A tyrosine on one of the target's helices lies at the heart of this binding site, where the starting nanobody meets it with both framework and loop residues. The target is the retrovirus-related Pol polyprotein from transposon TNT 1-94 of flowering plants, possibly just one domain of it. All structures and outcomes here are computed, not measured, so real binding may differ.

Target sequence: MKVKYQGNTRVKRAQLQALRKEFEILQMKHGESVSDYFARTLTFVNKLKANGEDKGNTGVVEKILRSMTPKFNYIVCSIEESKDTSTMTIDELQSNLLVHEQRMGPDSEEEQALKVSTG

Starting nanobody: QVQLQESGGGLEQAGDSLRLSCAASGLTDNILVDGWFRQAPGKEREFVAYISSRRDSTYYTNSVKGRFTISRDNAKNTVYLQMNSLKPEDTAVYYCARVVKVVSGGSIYLFDYWGQGTQVTVSS

Computed backbone of the complex, before any changes:
Amino acid sequence: MKVKYQGNTRVKRAQLQALRKEFEILQMKHGESVSDYFARTLTFVNKLKANGEDKGNTGVVEKILRSMTPKFNYIVCSIEESKDTSTMTIDELQSNLLVHEQRMGPDSEEEQALKVSTG
Amino acid sequence: QVQLQESGGGLEQAGDSLRLSCAASGLTDNILVDGWFRQAPGKEREFVAYISSRRDSTYYTNSVKGRFTISRDNAKNTVYLQMNSLKPEDTAVYYCARVVKVVSGGSIYLFDYWGQGTQVTVSS
Repeated sequence: MKVKYQGNTRVKRAQLQALRKEFEILQMKHGESVSDYFARTLTFVNKLKANGEDKGNTGVVEKILRSMTPKFNYIVCSIEESKDTSTMTIDELQSNLLVHEQRMGPDSEEEQALKVSTG
Repeated sequence: QVQLQESGGGLEQAGDSLRLSCAASGLTDNILVDGWFRQAPGKEREFVAYISSRRDSTYYTNSVKGRFTISRDNAKNTVYLQMNSLKPEDTAVYYCARVVKVVSGGSIYLFDYWGQGTQVTVSS
């Protein structure tokens, strides 16, 4: 994929480096919802892709998991213990995390099965 | 069907100790993680501690590190939370939870089970 400003490599390189730095330091904020965290993360993923850097599905999943707040450590550990993160899609990850977030609320008692991977 | 039942809650004074138990009935295979959560009045439920199955790796939220210890007795299918040096801030309903892995039809499923909770009250 060609970058829009091919004749201005210093500007494009600086833009990409700034995006890389922002993505590297991005973490879930205290009190932030799963939906807002995913939206912020995917915004940077899409900006990186538009600037020629594709993190890939697994790269994004791993970034999301390692950068979550301690509130989610239980479900993050469970996902990592399943050893399915290399095949888990971003949508599947979000679904798992949303279910856990709901259970942290006062009203959730239902058992749920979440599909993690397929062969 | 897995059912989790917490016990051992009660009224304690600051500085006291208490041990919570979580007895599980049902699935003993493919357990991924056991954990404890708590919910104080007017607050959302918060993570306290977990223990993983594979290496018994433990993790604690910062406010309980050094005071609480999670452990597991596989023979009794029971998970414990030893709570030392209790503070009024530890007052909450405590819930145990378990994630198990099930493989069915070439798909992997995670089942997340929760108990109904036990009240811990710490007065100063």

Numbering runs sequentially along each chain, not by an antibody scheme. Each candidate is compared with the parent sequence, the best design up to that point. Swaps are always in the binder.

## Candidate 1

Problem: In CDR3, V99 rests against target Y74 and S78, with a backbone hydrogen bond to Y74. What does V99I do?

Solution: It ranks better and becomes the parent sequence. Isoleucine still touches both residues and adds target I75, though the backbone bond and a few contacts elsewhere disappear. Its extra carbon probably fills hydrophobic space along the helix.

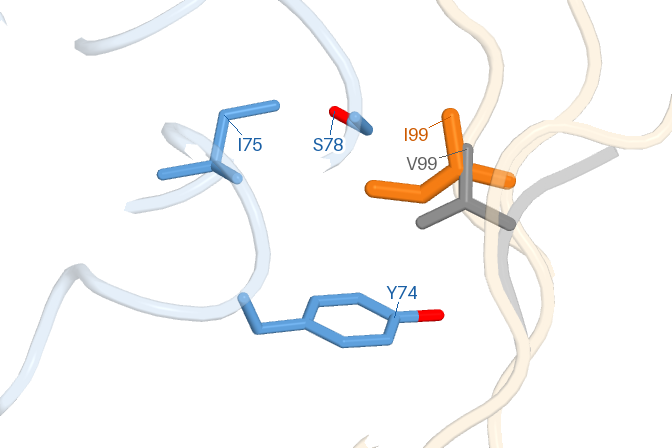
V99I beside target Y74, I75 and S78, with the old side chain gray, the new one orange and target residues blue. Throughout, dashed lines are the polar contacts of just the one model drawn; some don't hold up in repeat predictions, and the text doesn't count them.

## Candidate 2

Problem: N30 in CDR1 has no steady contact, while in CDR3 I99 touches target Y74, I75 and S78, and I108 touches target D84. How do N30G, I99T and I108W fare together?

Solution: They rank far worse, and the model cannot place the binder reliably. Threonine may be too polar or tryptophan too bulky, but the effects cannot be separated.

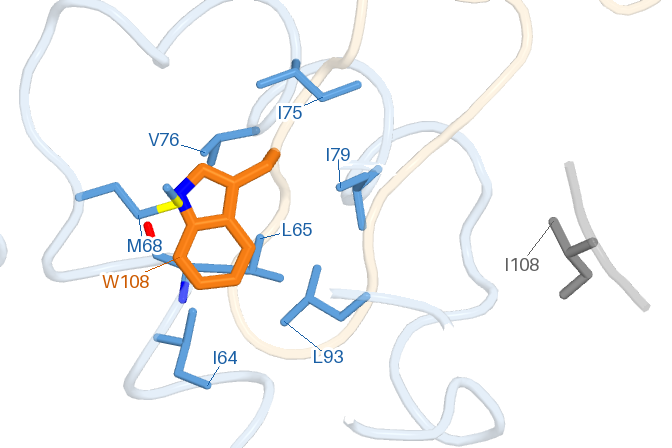
I108W, laid onto the parent's pose, near target I75, I79 and L93.

## Candidate 3

Problem: V33 in CDR1 lies against target Y74 and S78, R54 in CDR2 against E81 and the like-charged K83, and L110 in CDR3 against I79 and N96. What follows from V33I, R54P and L110K?

Solution: The trio is expected to hurt badly, and the binding pose becomes uncertain. Proline could distort CDR2, or lysine could bring a charge to a hydrophobic contact.

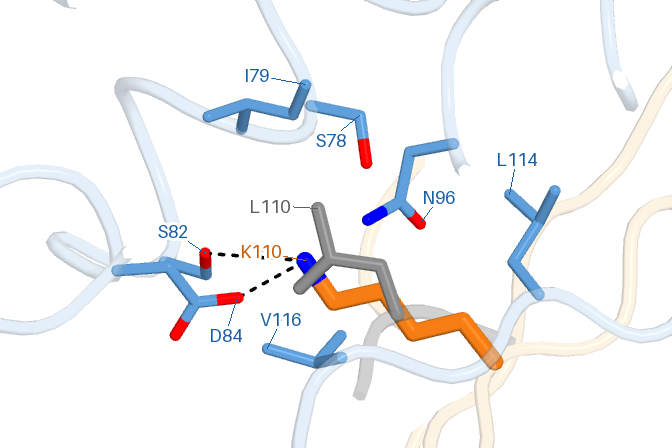
L110K with target S78, I79, D84 and N96.

## Candidate 4

Problem: L110 still contacts target I79 and N96. What about L110Y alone?

Solution: It ranks worse, with no dependable pose to inspect. The larger ring may not fit as this parent sequence sits on the target.

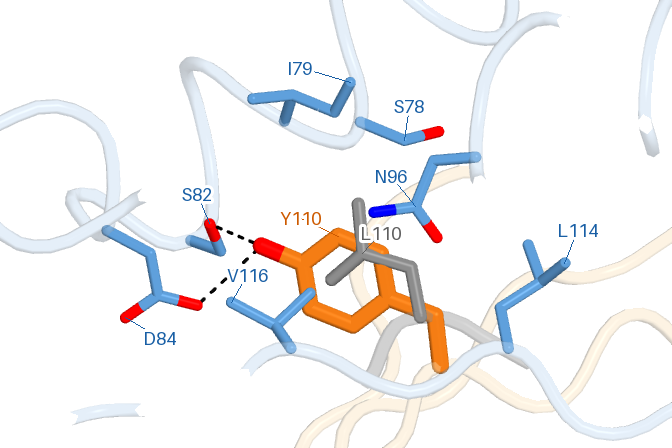
L110Y with target I79, S82, D84 and N96.

## Candidate 5

Problem: S52 in CDR2 touches target E81, and L110 touches I79 and N96. What happens when S52T accompanies L110Y?

Solution: This pair also ranks worse, and its placement is unclear. Threonine evidently does not rescue the tyrosine.

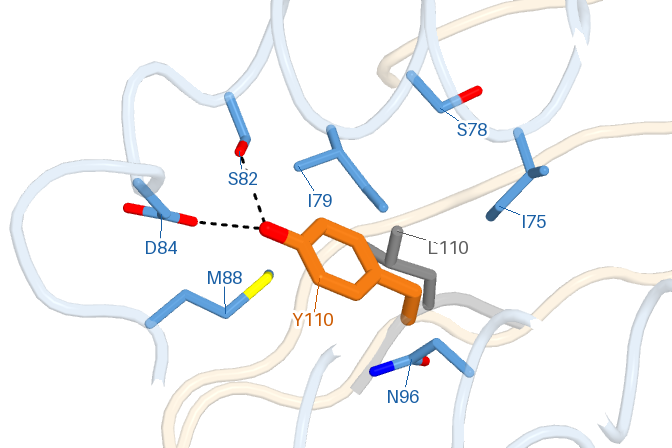
L110Y among target I75, I79, M88 and N96.

## Candidate 6

Problem: D112 in CDR3 leans on target R103 and hydrogen-bonds to it through the backbone. With S52 still beside target E81, how do S52T and D112L compare?

Solution: They are expected to help, and both are carried forward. T52 keeps the E81 contact, while L112 keeps its hold on R103 and adds target M104. The pose shifts, giving binder V33 and G35 backbone bonds to Y74 as some other contacts lapse. Leucine plausibly suits the greasy methionine better than aspartate does, although neither swap is tested alone.

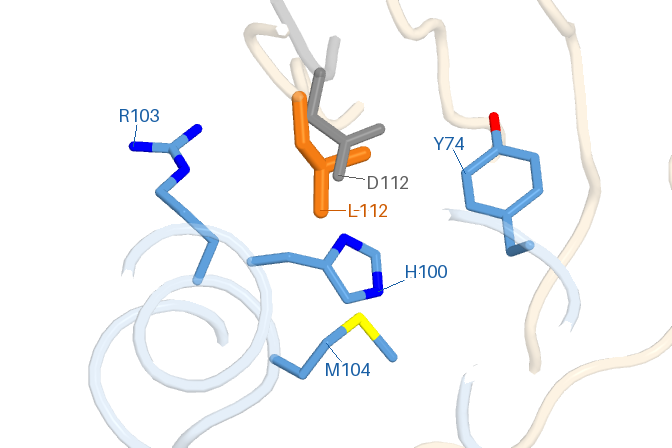
D112L with target Y74, H100, R103 and M104.

## Candidate 7

Problem: L112 sits against target R103 and M104, with a backbone bond to R103. What does L112M change?

Solution: The candidate ranks far worse. Methionine keeps R103 but trades M104 for Y74, and the binder shifts. Despite some new contacts, it loses the G35 bond to target Y74, the I99 contact with I75 and the I108 bond to E92. Leucine's branched shape may matter as much as its hydrophobicity.

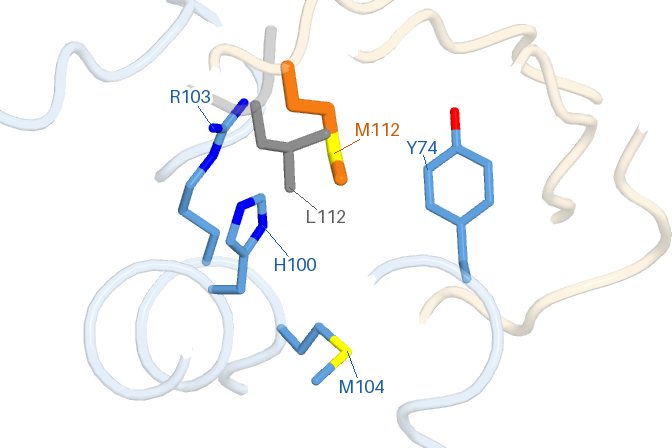
L112M beside target Y74, R103 and M104.

## Candidate 8

Problem: T52 touches target E81, K101 in CDR3 forms a salt bridge with D84, and L112 meets R103 and M104. Where do T52V, K101D and L112R lead?

Solution: They are expected to hurt greatly, and no convincing pose emerges. Repulsion is a reasonable guess, since aspartate would face target D84 and arginine would face R103.

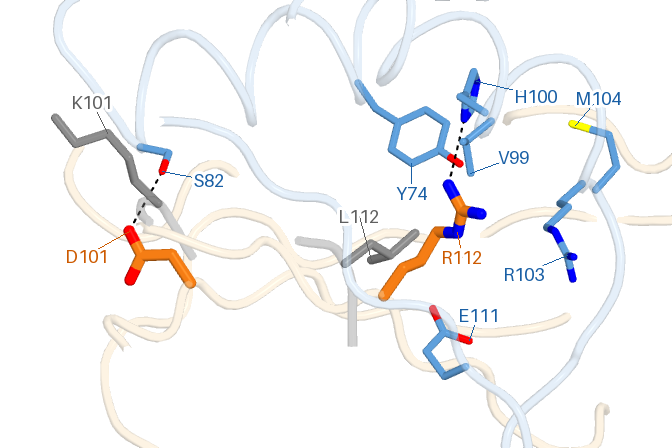
L112R and K101D with target S82, H100, R103 and M104.

## Candidate 9

Problem: L32 in CDR1 contacts target S78, E81 and S82. L110 now lies along I75, S78, I79 and N96, with a backbone bond to N96, while F111 in CDR3 has no steady partner. How do L32I, L110Y and F111I rank?

Solution: They rank better, and all three enter the parent sequence. Y110 keeps leucine's contacts, reaches target M88 and hydrogen-bonds to S82 and D84. I32 retains only S78, I111 grazes R103, and binder V33 loses several contacts. Tyrosine offers a hydrophobic ring with a polar tip, which seems to suit this mixed surface. Since it ranked worse earlier, its fit may depend on the shifted pose or the accompanying swaps.

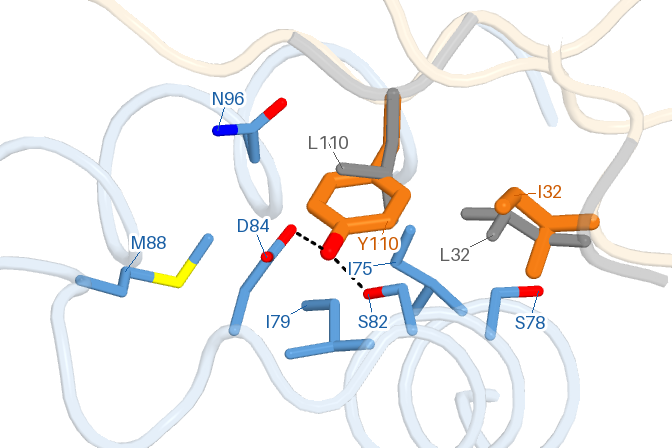
L110Y and L32I with target I79, S82, D84, M88 and N96.

## Candidate 10

Problem: T52 touches target E81, I111 only brushes R103, and L112 contacts Y74, R103 and M104. What is the effect of T52Y, I111D and L112Y?

Solution: The ranking is far worse, and the model settles on no trustworthy arrangement. A ring at 112 may crowd the space leucine fills, but the other swaps could contribute.

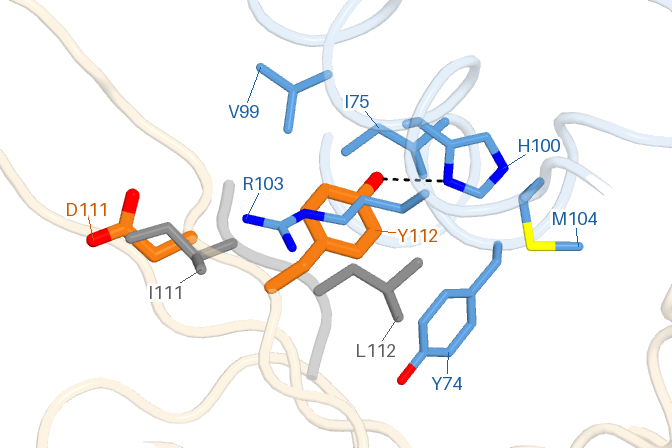
L112Y and I111D near target Y74, H100, R103 and M104.

## Candidate 11

Problem: V33 and the CDR2 residue Y50 both press on target Y74, and Y50 also meets C77. What comes of V33F with Y50D?

Solution: The pair is expected to hurt severely, leaving the pose in doubt. Phenylalanine may crowd Y74, while aspartate replaces an aromatic contact with a charge.

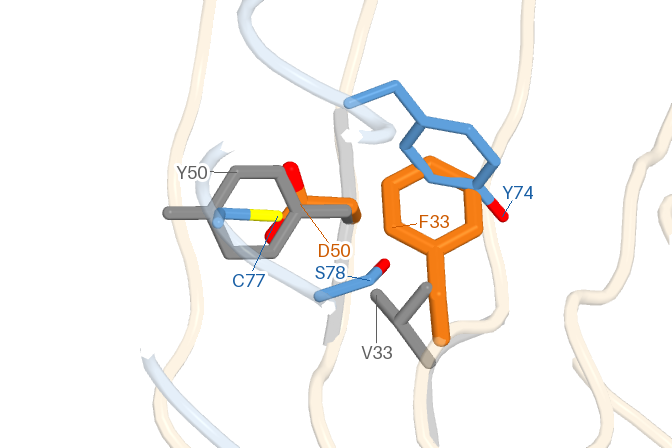
V33F and Y50D, laid onto the parent's pose, with target Y74, C77 and S78.

## Candidate 12

Problem: I99 covers target Y74, I75 and S78. I108 touches D84 and makes backbone bonds to E92 and N96. How does the binder respond to I99V and I108A?

Solution: It ranks far worse. V99 no longer reaches I75, echoing the first candidate, and A108 keeps only the N96 bond. Binder S107 gains a bond to target E92, but F37 loses M104. Both smaller side chains probably leave the interface less well filled.

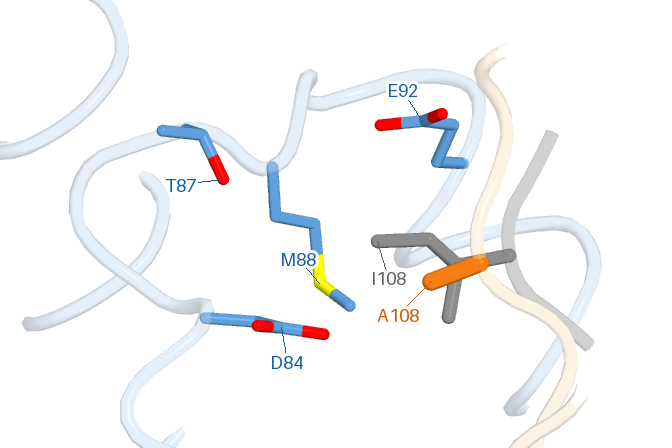
I108A near target D84, T87, M88 and E92.

## Candidate 13

Problem: T52 rests on target E81, and K101 pairs with D84. What do T52Y and K101R bring?

Solution: They are expected to help and join the parent sequence. Y52 spans target C77 and E81, and R101 lies against D84 while keeping the salt bridge. In CDR2, R55 gains a salt bridge to E81. Broader contact and better charge pairing may both contribute. T52Y also appeared in candidate 10, which points suspicion there toward its companions.

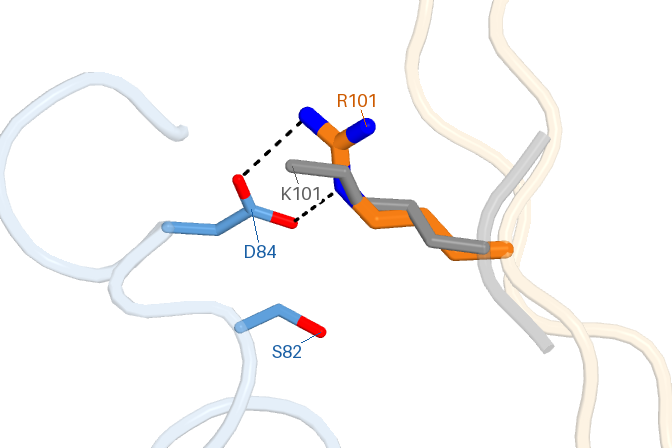
K101R with target S82 and D84.

## Candidate 14

Problem: Y52 contacts target C77 and E81, and R55 forms a salt bridge with E81. How do Y52D and R55H fare?

Solution: They rank far worse, and the pose moves. D52 loses C77 and puts a negative charge beside E81, which H55 hardly reaches. Exchanging attraction for repulsion is the likely cost.

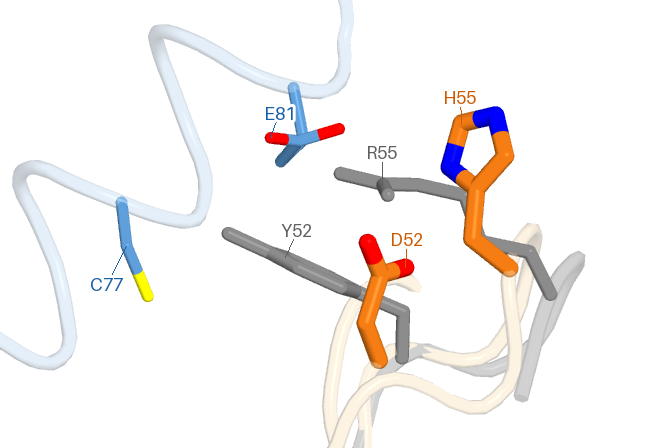
Y52D and R55H beside target C77 and E81.

## Candidate 15

Problem: G35 in CDR1 makes a backbone hydrogen bond to target Y74. What does G35F do?

Solution: It is expected to hurt a great deal. Phenylalanine touches Y74, but the backbone bond goes and the binder shifts. Binder V33 and Y50 lose contact with Y74, and A97 loses its bond to it. Glycine's lack of a side chain apparently leaves room for the target's ring.

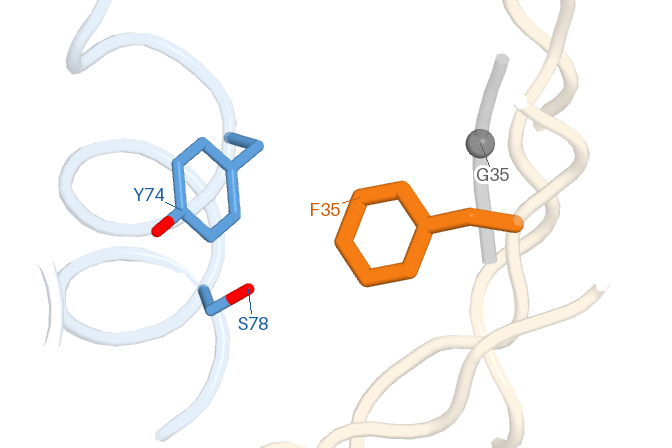
G35F with target Y74 and S78.

## Candidate 16

Problem: Y50 lies against target Y74 and C77, R55 pairs with E81, and S107 in CDR3 skims E92. What is the result of Y50R, R55N and S107P?

Solution: The combination ranks far worse. R50 keeps both neighbors and P107 still skims E92, but N55 nearly loses E81. Binder R54 takes over the salt bridge, at the price of approaching positive target K83. Binder F37, I108 and Y110 lose contact with M104, M88 and S78, respectively. These scattered losses may add up, with no single swap clearly responsible.

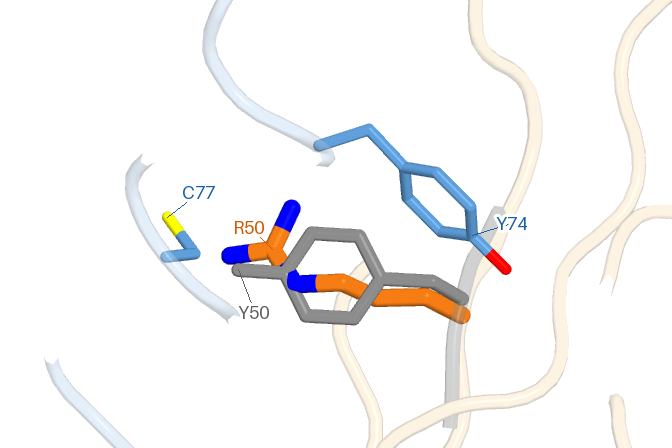
Y50R beside target Y74 and C77.

## Candidate 17

Problem: Y52 meets target C77 and E81, I99 meets Y74, I75 and S78, and Y110 stretches from I75 to M88 and N96, hydrogen-bonding to S82 and D84. How do Y52M, I99R and Y110L compare?

Solution: They rank far worse, without a credible pose. Arginine would put a charge into a largely hydrophobic spot, and leucine cannot make tyrosine's side-chain hydrogen bonds. Any of the three may contribute.

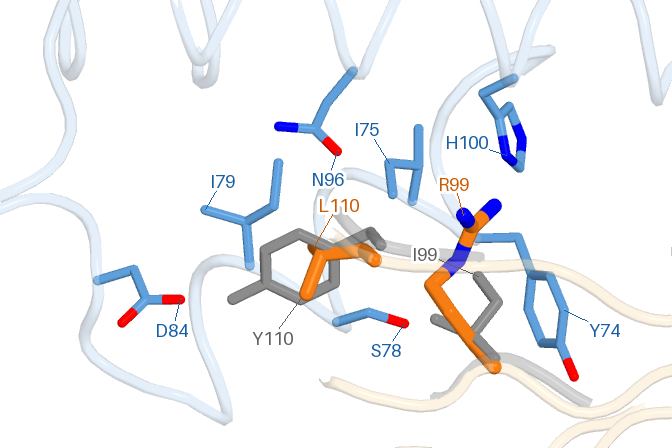
Y110L and I99R, laid onto the parent's pose, with target Y74, I75, I79 and D84.

## What the predictions favor

The best design is candidate 13, carrying L32I, S52Y, V99I, K101R, L110Y, F111I and D112L. It ranks far better than the start, and its interface is predicted with confidence.

Final sequence: QVQLQESGGGLEQAGDSLRLSCAASGLTDNIIVDGWFRQAPGKEREFVAYIYSRRDSTYYTNSVKGRFTISRDNAKNTVYLQMNSLKPEDTAVYYCARIVRVVSGGSIYYILYWGQGTQVTVSS

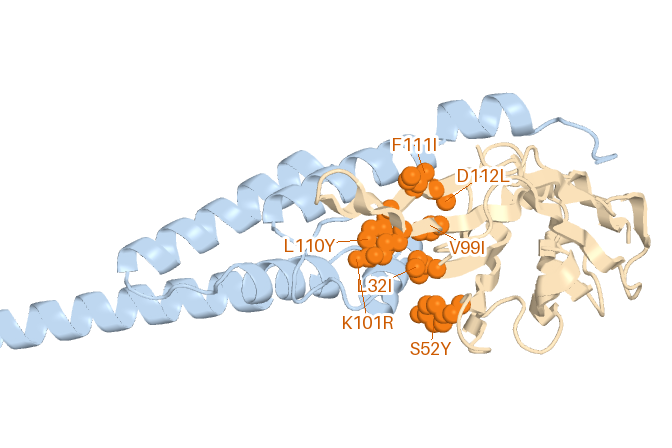
The final complex, with the target pale blue, the binder pale orange and side chains that differ from the start as orange spheres.

The predictions favor a snug, mostly hydrophobic cradle for target Y74, built from binder V33, F37, Y50, A97, I99 and L112, with glycine at 35 leaving room. Isoleucine at 99 extends the contact to target I75. Leucine at 112, alongside binder W114, covers R103 and M104. Binder I108 and Y110 hold the surface around target M88 and N96, though tyrosine at 110 is favored only in the later setting. Target E81 and D84 are best met by positive partners, here R55 and R101, with binder Y52 lying across C77 and E81.

The predictions argue most directly against bulk at binder position 35 and methionine at 112. Candidates with combined swaps also caution against smaller side chains at 99 and 108, charges in the hydrophobic contacts, and acidic residues facing target E81 or D84.